# Reading the interface of a minibinder for a DUF6471 protein

The target, a DUF6471 domain-containing protein from Alcaligenaceae: MTHALKPAPLRQSEAREEFEICAEQVLVREMKRRKVTYAELSARLATLGIRESAGSLNRKVNRRRFQAGFLLACLKALGVETLNIRDLEVSPAGREARLAREALAAQRLVMRRREPRRRKTEE

The starting design, an 87-residue minibinder: MSSEEDLAELAKLAKLMKMLIKYINALLKRFDKAVNDLEDLISSDDGDKEDLREQISYVKEIYSKIKEATPDLAELMEFYEIVKKEQ

Modelled complex:
């Protein structure tokens, strides 16, 4: 019938990256839901004794490799009381790219079986 | 080597190309934003040298991912043409 491709196990670095993307998405989603800009978040963090400019916040969040303390401070400043971890989706785009890369590797093997028919001599 | 297997293989290849195109487009959007943020950082008194190093490293990381993905897309396109032609 059809051959479903088995996903390869995630490498440790890929798995960590997927949760880093998830953390960024949580923060951005909570800001959007509350209509809080980075400028307003900066002001709220200042009331907690944390100095982060709007520009610095924007860059740190976009780079995704922020510390857990930074995430918790931002969530507290936003007024987030609970997060439902079950609803967090691990990076669909990263997973799709990995699956595509693995399928390409398998396809290369299939194409090798076609190459003798295609390579009929140099002429 | 049946026509049905070739048609199924063509559909699979097209789906993979679409997935990779979406990924590359997402990377291009992130790249554009990252470069604009780098320009803003350079033009302002905001941030320090470590922030600048991190932003440059981030821009390079995105570019590297784009460079890895574009040959894979080209290879999928070549495979598609081979299968279509050998029908």
């Amino acid at each position: 019938m059809t051959h479903a491709l088995k996903p390869a196990p995630l490498r440790q670095s890929e798995a960590r990256e997927e949760f880093e993307i998830c953390a960024e998405q949580v923060l951005v989603r909570e800001m959007k839901r509350r209509k809080v800009t980075y400028a307003e978040l900066s002001a709220r963090l200042a009331t907690l004794g944390i100095r982060e400019s709007a520009g610095s916040l924007n860059r740190k969040v976009n780079r995704r490799r922020f510390q857990a303390g930074f995430l918790l401070a931002c969530l507290k400043a936003l007024g987030v009381e609970t997060l439902n971890i079950r609803d967090l989706e691990v990076s669909p785009a990263g997973r799709e790219a990995r699956l595509a890369r693995e399928a390409l590797a398998a396809q290369r093997l299939v194409m090798r079986r076609r190459e003798p028919r295609r390579r009929k001599t140099e002429e | 080597m049946s026509s049905e297997e070739d048609l199924a293989e063509l559909a699979k290849l097209a789906k993979l190309m679409k997935m990779l195109i979406k990924y590359i487009n997402a990377l291009l959007k992130r790249f554009d934003k990252a470069v604009n943020d780098l320009e803003d950082l350079i033009s302002s008194d905001d941030g320090d040298k470590e922030d600048l190093r991190e932003q440059i490293s981030y821009v390079k990381e995105i570019y590297s991912k784009i460079k890895e993905a574009t040959p894979d897309l080209a290879e999928l396109m070549e495979f598609y043409e081979i299968v279509k032609k050998e029908q």

The binder's two helices and connecting loop lie across an arginine-rich, mostly helical site. One part centers on target residues N58, R59, N62, R63, R64 and R65. The other follows a helix from E96 to R118, where A100, L104 and M111 offer nonpolar surface among the charges.

Every structure and outcome here is computed rather than measured, with variants ranked by how a prediction rates their interface. Each variant is built on and compared with the baseline, the best design so far.

## 1. Y23H

Binder Y23, in the first helix, rests against target A97. What happens with histidine there?

The ranking holds level, and the change is not kept. H23 still meets A97, so either ring seems adequate to cover this small side chain.

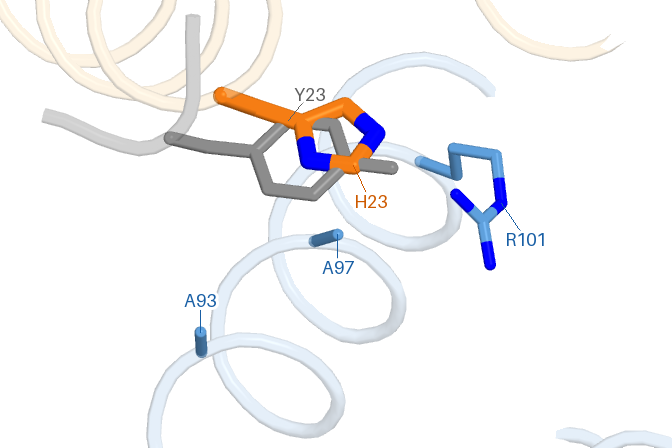
Y23H near target A93, A97 and R101, with the old side chain gray, the new one orange and target residues blue. These views use one predicted model apiece and draw its polar contacts as dashes; some don't hold up in repeat predictions, and the text doesn't count them.

## 2. D46W

In the binder's loop, D46 hydrogen-bonds to target S53 and forms a salt bridge with R59. How does tryptophan compare?

Predicted binding is weaker, so D46 stays. W46 finds no lasting partner on the target. This polar spot probably needs the small carboxylate, whose bonds a bulky ring cannot reproduce.

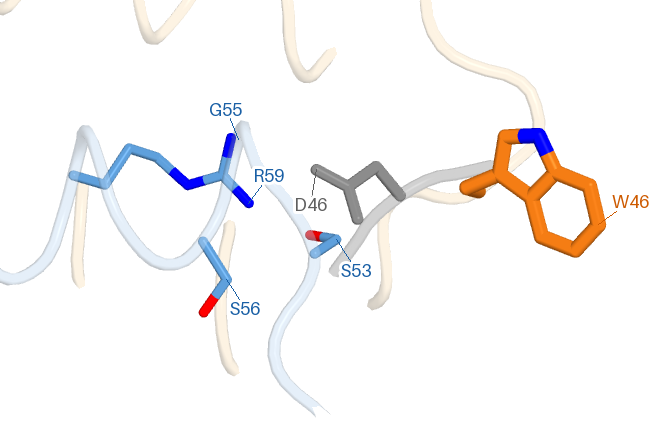
D46W with target S53, G55, S56 and R59.

## 3. Q55A

Q55, in the binder's second helix, lies against target R59 and hydrogen-bonds to R63. What does alanine do here?

The variant ranks lower and is dropped. A55 only grazes R63. Binder S57 gains a hydrogen bond to target R65, but the binder's D46 bond to S53, D51 salt bridge with R63 and E54 packing against R63 all disappear. Glutamine appears to support the surrounding polar network.

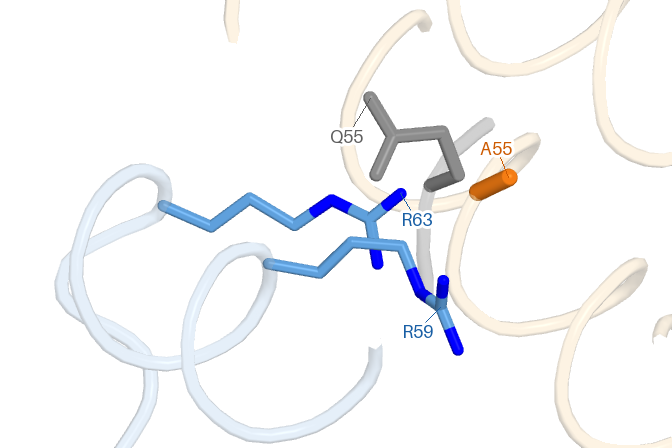
Q55A beside target R59 and R63.

## 4. E9M

Binder E9, in the first helix, hydrogen-bonds to target Q107 and pairs with R114. How does methionine fare?

Predicted binding is essentially unchanged, and E9 remains. M9 merely brushes target Q107, V110, M111 and R114. The lost bonds may matter little because other binder acids also serve R114.

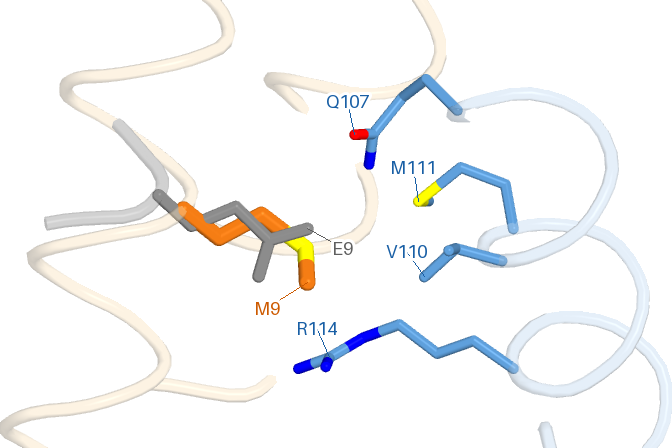
E9M with target Q107, V110, M111 and R114.

## 5. Y58R and E75M

In the binder's second helix, Y58 covers target N62 and R63 and hydrogen-bonds to the N62 backbone, while E75 lies along R108 in a salt bridge. What follows from arginine at 58 and methionine at 75?

The variant ranks far lower, and neither change is kept. The prediction cannot place the binder reliably, so the new contacts are unknown. Adding a positive charge and removing a negative one plausibly suits this arginine-rich site poorly, but the two effects cannot be separated.

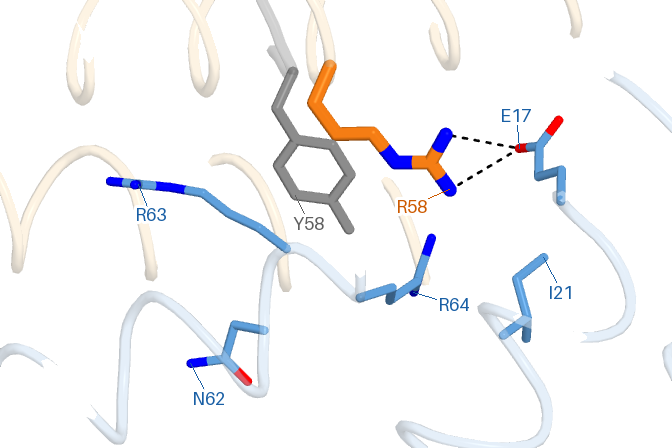
Y58R with target E17, I21, N62, R63 and R64.

## 6. F79Y

Binder F79, in the second helix, sits against target L104, Q107, R108 and M111. What does adding a hydroxyl do?

The ranking hardly moves, so F79 stays. Y79 contacts M111 and R114 instead, while binder E9 loses its R114 salt bridge and I82 leaves M111. This surface seems to accept an aromatic ring in more than one arrangement.

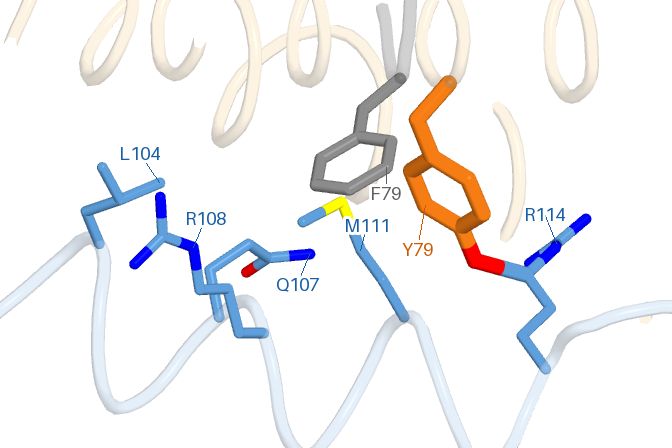
F79Y among target L104, Q107, R108, M111 and R114.

## 7. D51H

Binder D51, early in the second helix, lies against target R59 and forms salt bridges with R59 and R63. How does histidine compare?

It gives weaker predicted binding and is discarded. H51 makes only glancing contact with R59, and binder E54 stops packing against R63. A mostly neutral ring is probably a poor substitute for an acid between arginines.

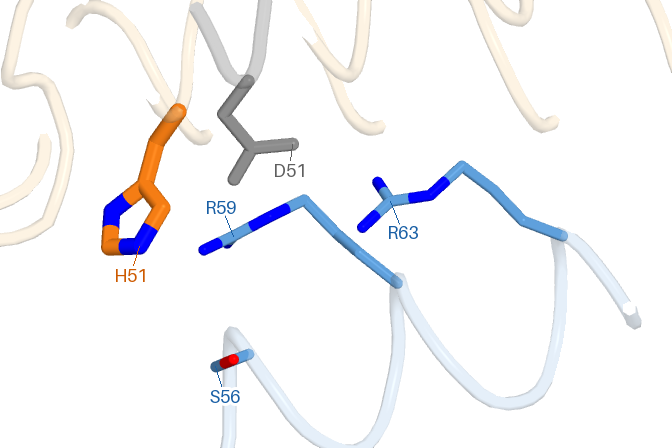
D51H near target S56, R59 and R63.

## 8. K33Y and Y58K

Binder K33, in the first helix, just reaches target N58 and N62, while Y58 covers N62 and R63. What happens with tyrosine at 33 and lysine at 58?

This pair ranks lower and is set aside. The binder shifts, with Y33 meeting target V28 and K32, and K58 pairing with E24 and hydrogen-bonding to N62. Binder E68 and D72 gain salt bridges with R101, while E61 loses its bridge to R65. The new bonds may not repay the lost ring over R63, though neither change is tested alone.

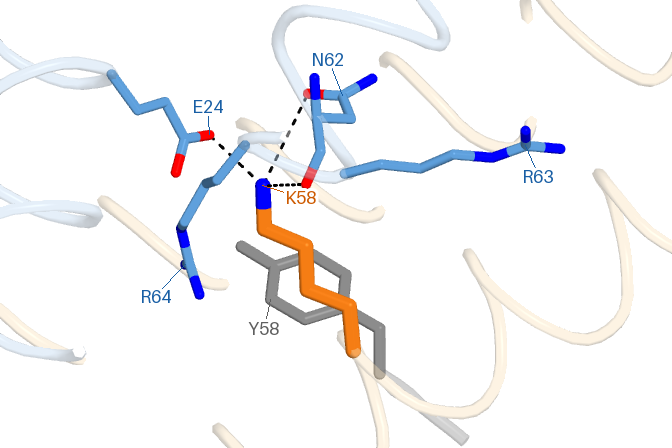
Y58K with target E24, N62, R63 and R64.

## 9. M19L and E86D

M19, in the binder's first helix, touches target E96 and A100, and E86, at the end of the second, pairs with R114. How do leucine and aspartate fare?

The variant ties with the baseline and is not adopted. L19 keeps only the E96 contact. D86 retains the salt bridge and lies against R114 and R118, and binder D72 gains a bridge to R101. Both changes preserve their chemical class, which may explain the tolerance.

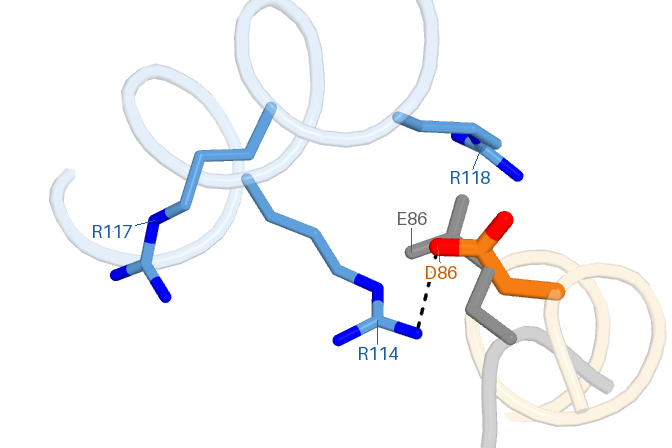
E86D beside target R114, R117 and R118.

## 10. K12E and E54D

Binder K12, in the first helix, skims target Q107, while E54, in the second, lies against R63 in a salt bridge. What comes of reversing one charge and shortening the other side chain?

Predicted binding stays much the same, so neither change is kept. E12 has no persistent target contact, and D54 touches R63 without the salt bridge. That bridge looks dispensable, perhaps because binder D51 also pairs with R63.

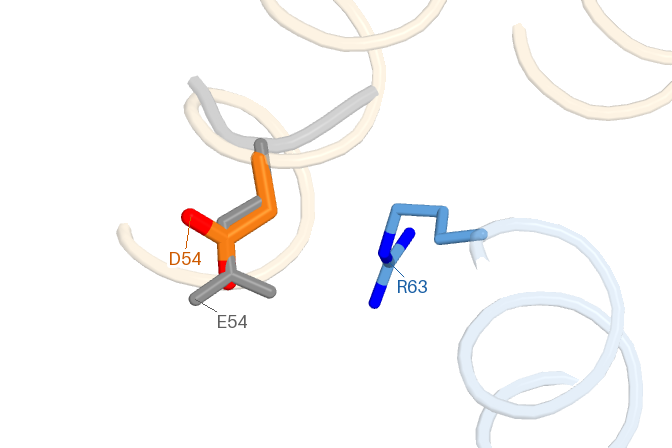
E54D next to target R63.

## 11. K33Y and V83I

Binder K33 lightly touches target N58 and N62, and V83, late in the second helix, meets M111 and R114. What do tyrosine and isoleucine do together?

They leave the ranking about level and are not retained. Y33 makes no regular target contact, I83 touches only M111, and binder E9 loses its bridge to R114. The tolerance of K33Y here hints that Y58K was the costly change in variant 8.

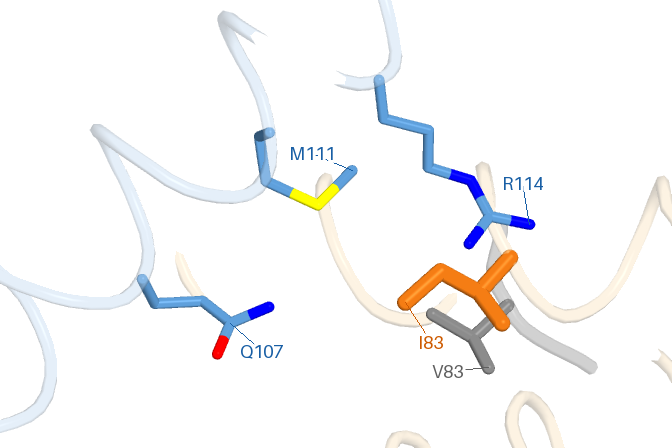
V83I with target Q107, M111 and R114.

## 12. E86P

Binder E86 forms a salt bridge with target R114. What happens with proline, which is uncharged and tends to interrupt helices?

There is no appreciable difference in predicted binding, and E86 stays. P86 does not engage the target. One residue from the chain's end, there is probably little helix left to disturb, and the salt bridge seems optional.

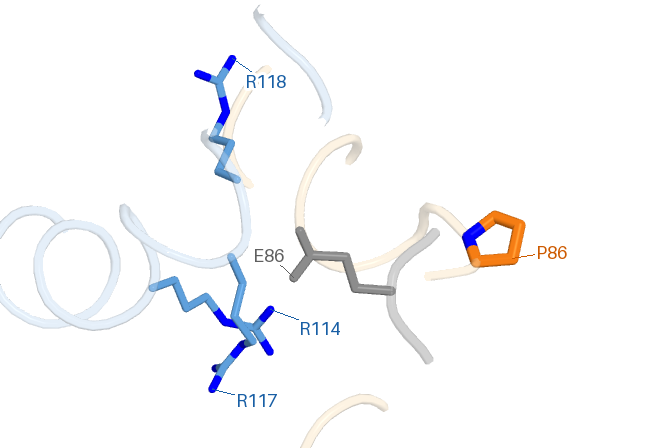
E86P near target R114, R117 and R118.

## 13. D51N

Binder D51 pairs with target R59 and R63. How does asparagine, similar in shape but neutral, compare?

The variant ranks lower, so D51 remains. N51 only grazes R59, binder E54 loses its packing against R63, and binder K65 comes near the like-charged target R65. Together with D51H, this points to the negative charge as what position 51 needs.

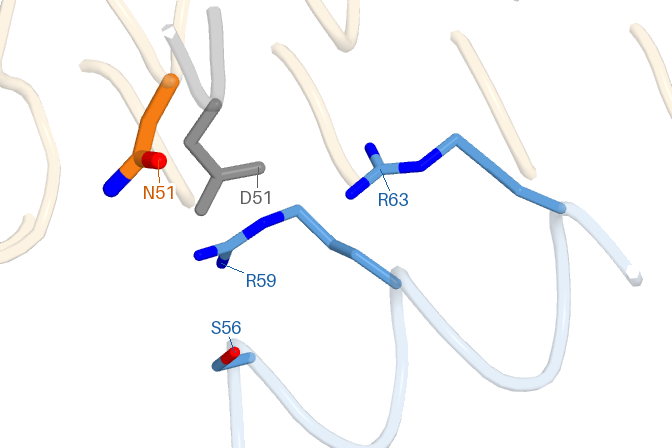
D51N with target S56, R59 and R63.

## 14. L41D and I82D

Binder L41, in the first helix, rests against target R59, and I82, in the second, against M111. What does aspartate at both positions do?

Predicted binding weakens, and both changes are dropped. No dependable placement of the binder emerges, so contacts cannot explain the result. Aspartate favors helices less and is a poor partner for methionine, but either change could be responsible.

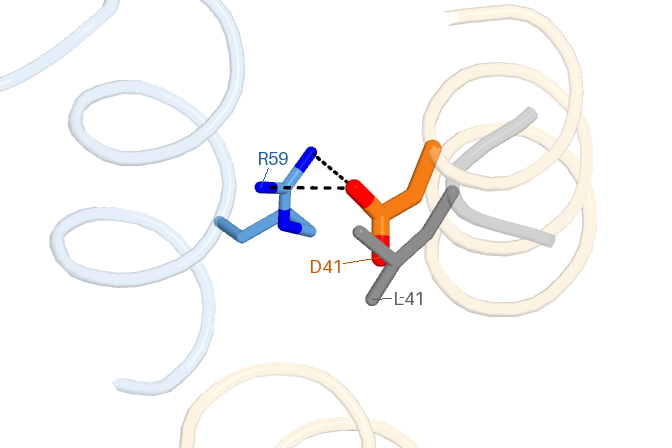
L41D beside target R59.

## 15. E61R

E61, in the binder's second helix, pairs with target R65 but also sits near the like-charged E17. What follows from reversing its charge?

The variant ranks higher and becomes the baseline. R61 lies along R65 and hydrogen-bonds to the backbone of R63. Arginines can stack despite their shared charge, and this packing, with relief from E17, may outweigh the lost salt bridge.

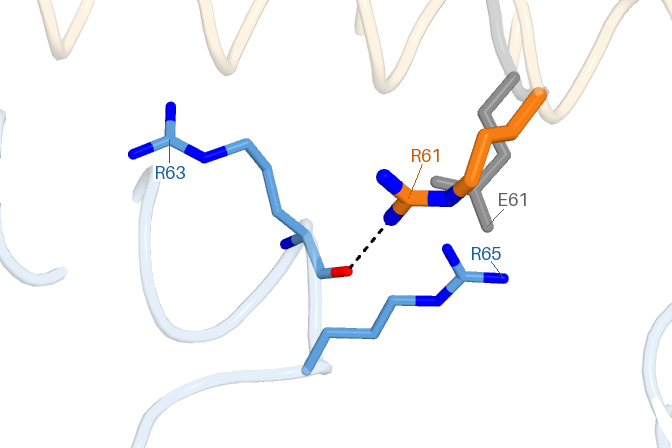
E61R with target R63 and R65.

## 16. L20F and L41A

In the binder's first helix, L20 has no consistent target contact and L41 touches target R59. How do a larger residue at 20 and a smaller one at 41 fare?

Predicted binding is stronger, and both changes join E61R in the baseline. F20 reaches target A100 and L104, while A41 still touches R59. Binder Q55 gains packing against R59, and K22 loses a salt bridge with E96. The ring plausibly covers unused nonpolar surface and alanine may give Q55 room, but the credit cannot be divided.

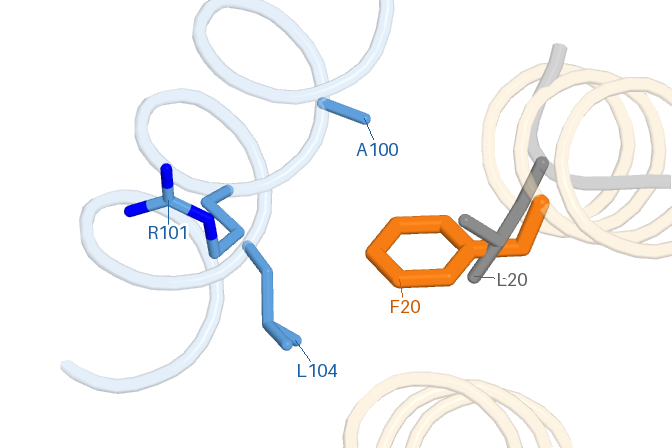
L20F near target A100, R101 and L104.

## 17. Y58H

Binder Y58 covers target N62 and R63 and bonds to the N62 backbone. What does a smaller ring do?

The variant ranks alongside the baseline, which keeps Y58. H58 retains only the R63 contact. Binder Y23 gains contact with E96, L16 leaves A103, and R61 loses its bond to the R63 backbone. Given the lower-ranked variants carrying R58 or K58, a ring against R63 may matter more than the bond to N62.

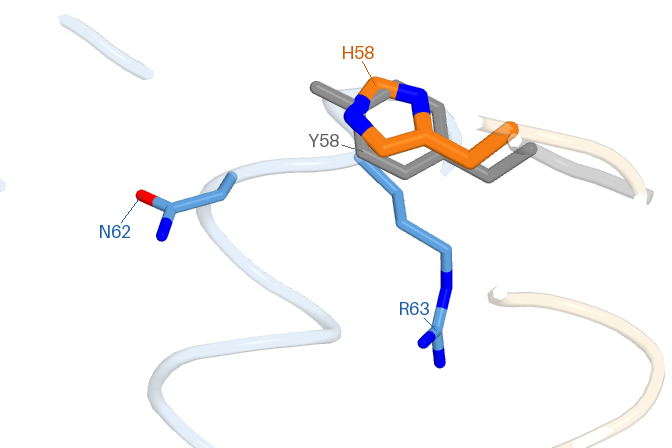
Y58H beside target N62 and R63.

## 18. L13V

Binder L13, in the first helix, leans on target Q107. How does the shorter valine compare?

Predicted binding neither rises nor falls noticeably, and L13 stays. V13 still meets Q107, and binder Y23 picks up contact with E96. A modest nonpolar side chain seems sufficient here.

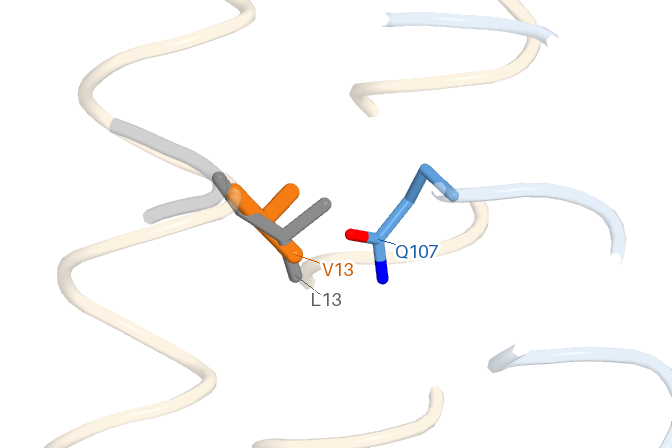
L13V next to target Q107.

## 19. D37L

Binder D37, in the first helix, hydrogen-bonded to target N58 and N62 in the starting design but rests against R59 in the baseline. What happens with leucine?

This variant ranks higher, and D37L is kept. L37 fits against N58, R59 and N62. Binder Q55 gains a hydrogen bond to N62, D51 packs against R59 and R30 against R64, while R61 loses its bond to the R63 backbone. Leucine likely covers the carbon-rich parts of these polar side chains, leaving the hydrogen bonding to its neighbors.

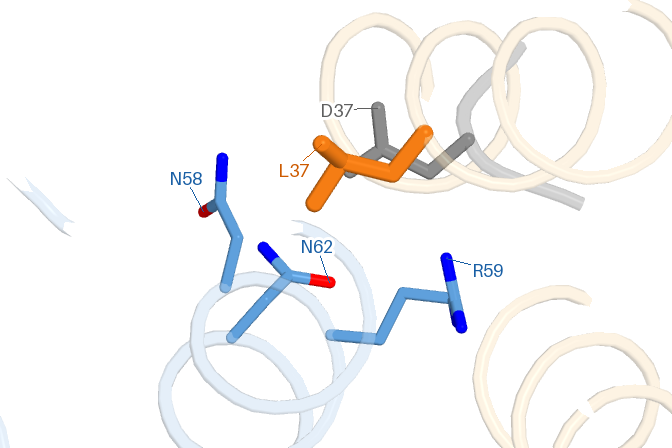
D37L among target N58, R59 and N62.

## The resulting design

The best design carries L20F, D37L, L41A and E61R. It ranks far higher than the start, and its interface is predicted with confidence.

Its sequence: MSSEEDLAELAKLAKLMKMFIKYINALLKRFDKAVNLLEDAISSDDGDKEDLREQISYVKRIYSKIKEATPDLAELMEFYEIVKKEQ

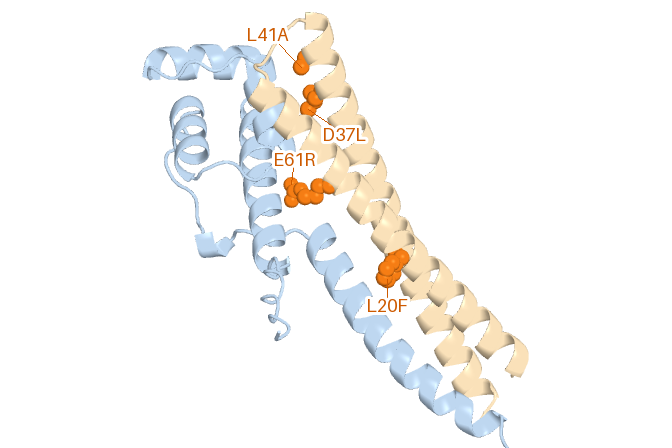
The final complex, with the target pale blue, the binder pale orange and side chains that differ from the start as orange spheres.

## What this target wants from a binder

The predictions favor a polar network around target R59 and R63: aspartates at binder positions 46 and 51, and glutamine at 55. Every replacement tried there ranks lower, even asparagine at 51. Beside this network, they favor leucine at 37, a ring at 58 and arginine at 61, so an arginine-rich site does not call for acids everywhere.

Along the target's E96 to R118 helix, they favor nonpolar cover. F20, gained together with A41, meets target A100 and L104, while binder L76, F79, I82 and V83 cover the stretch from L104 to M111. Binder positions 9, 13, 19, 23, 54, 79, 83 and 86 tolerate the changes tried, and the salt bridges from 9, 54 and 86 each appear expendable.

The predictions argue against removing the acid at 46 or 51, or trimming 55 to alanine. Less certainly, since these changes come in pairs, they disfavor a long positive side chain at 58, loss of the acid at 75, and aspartate at 41 or 82.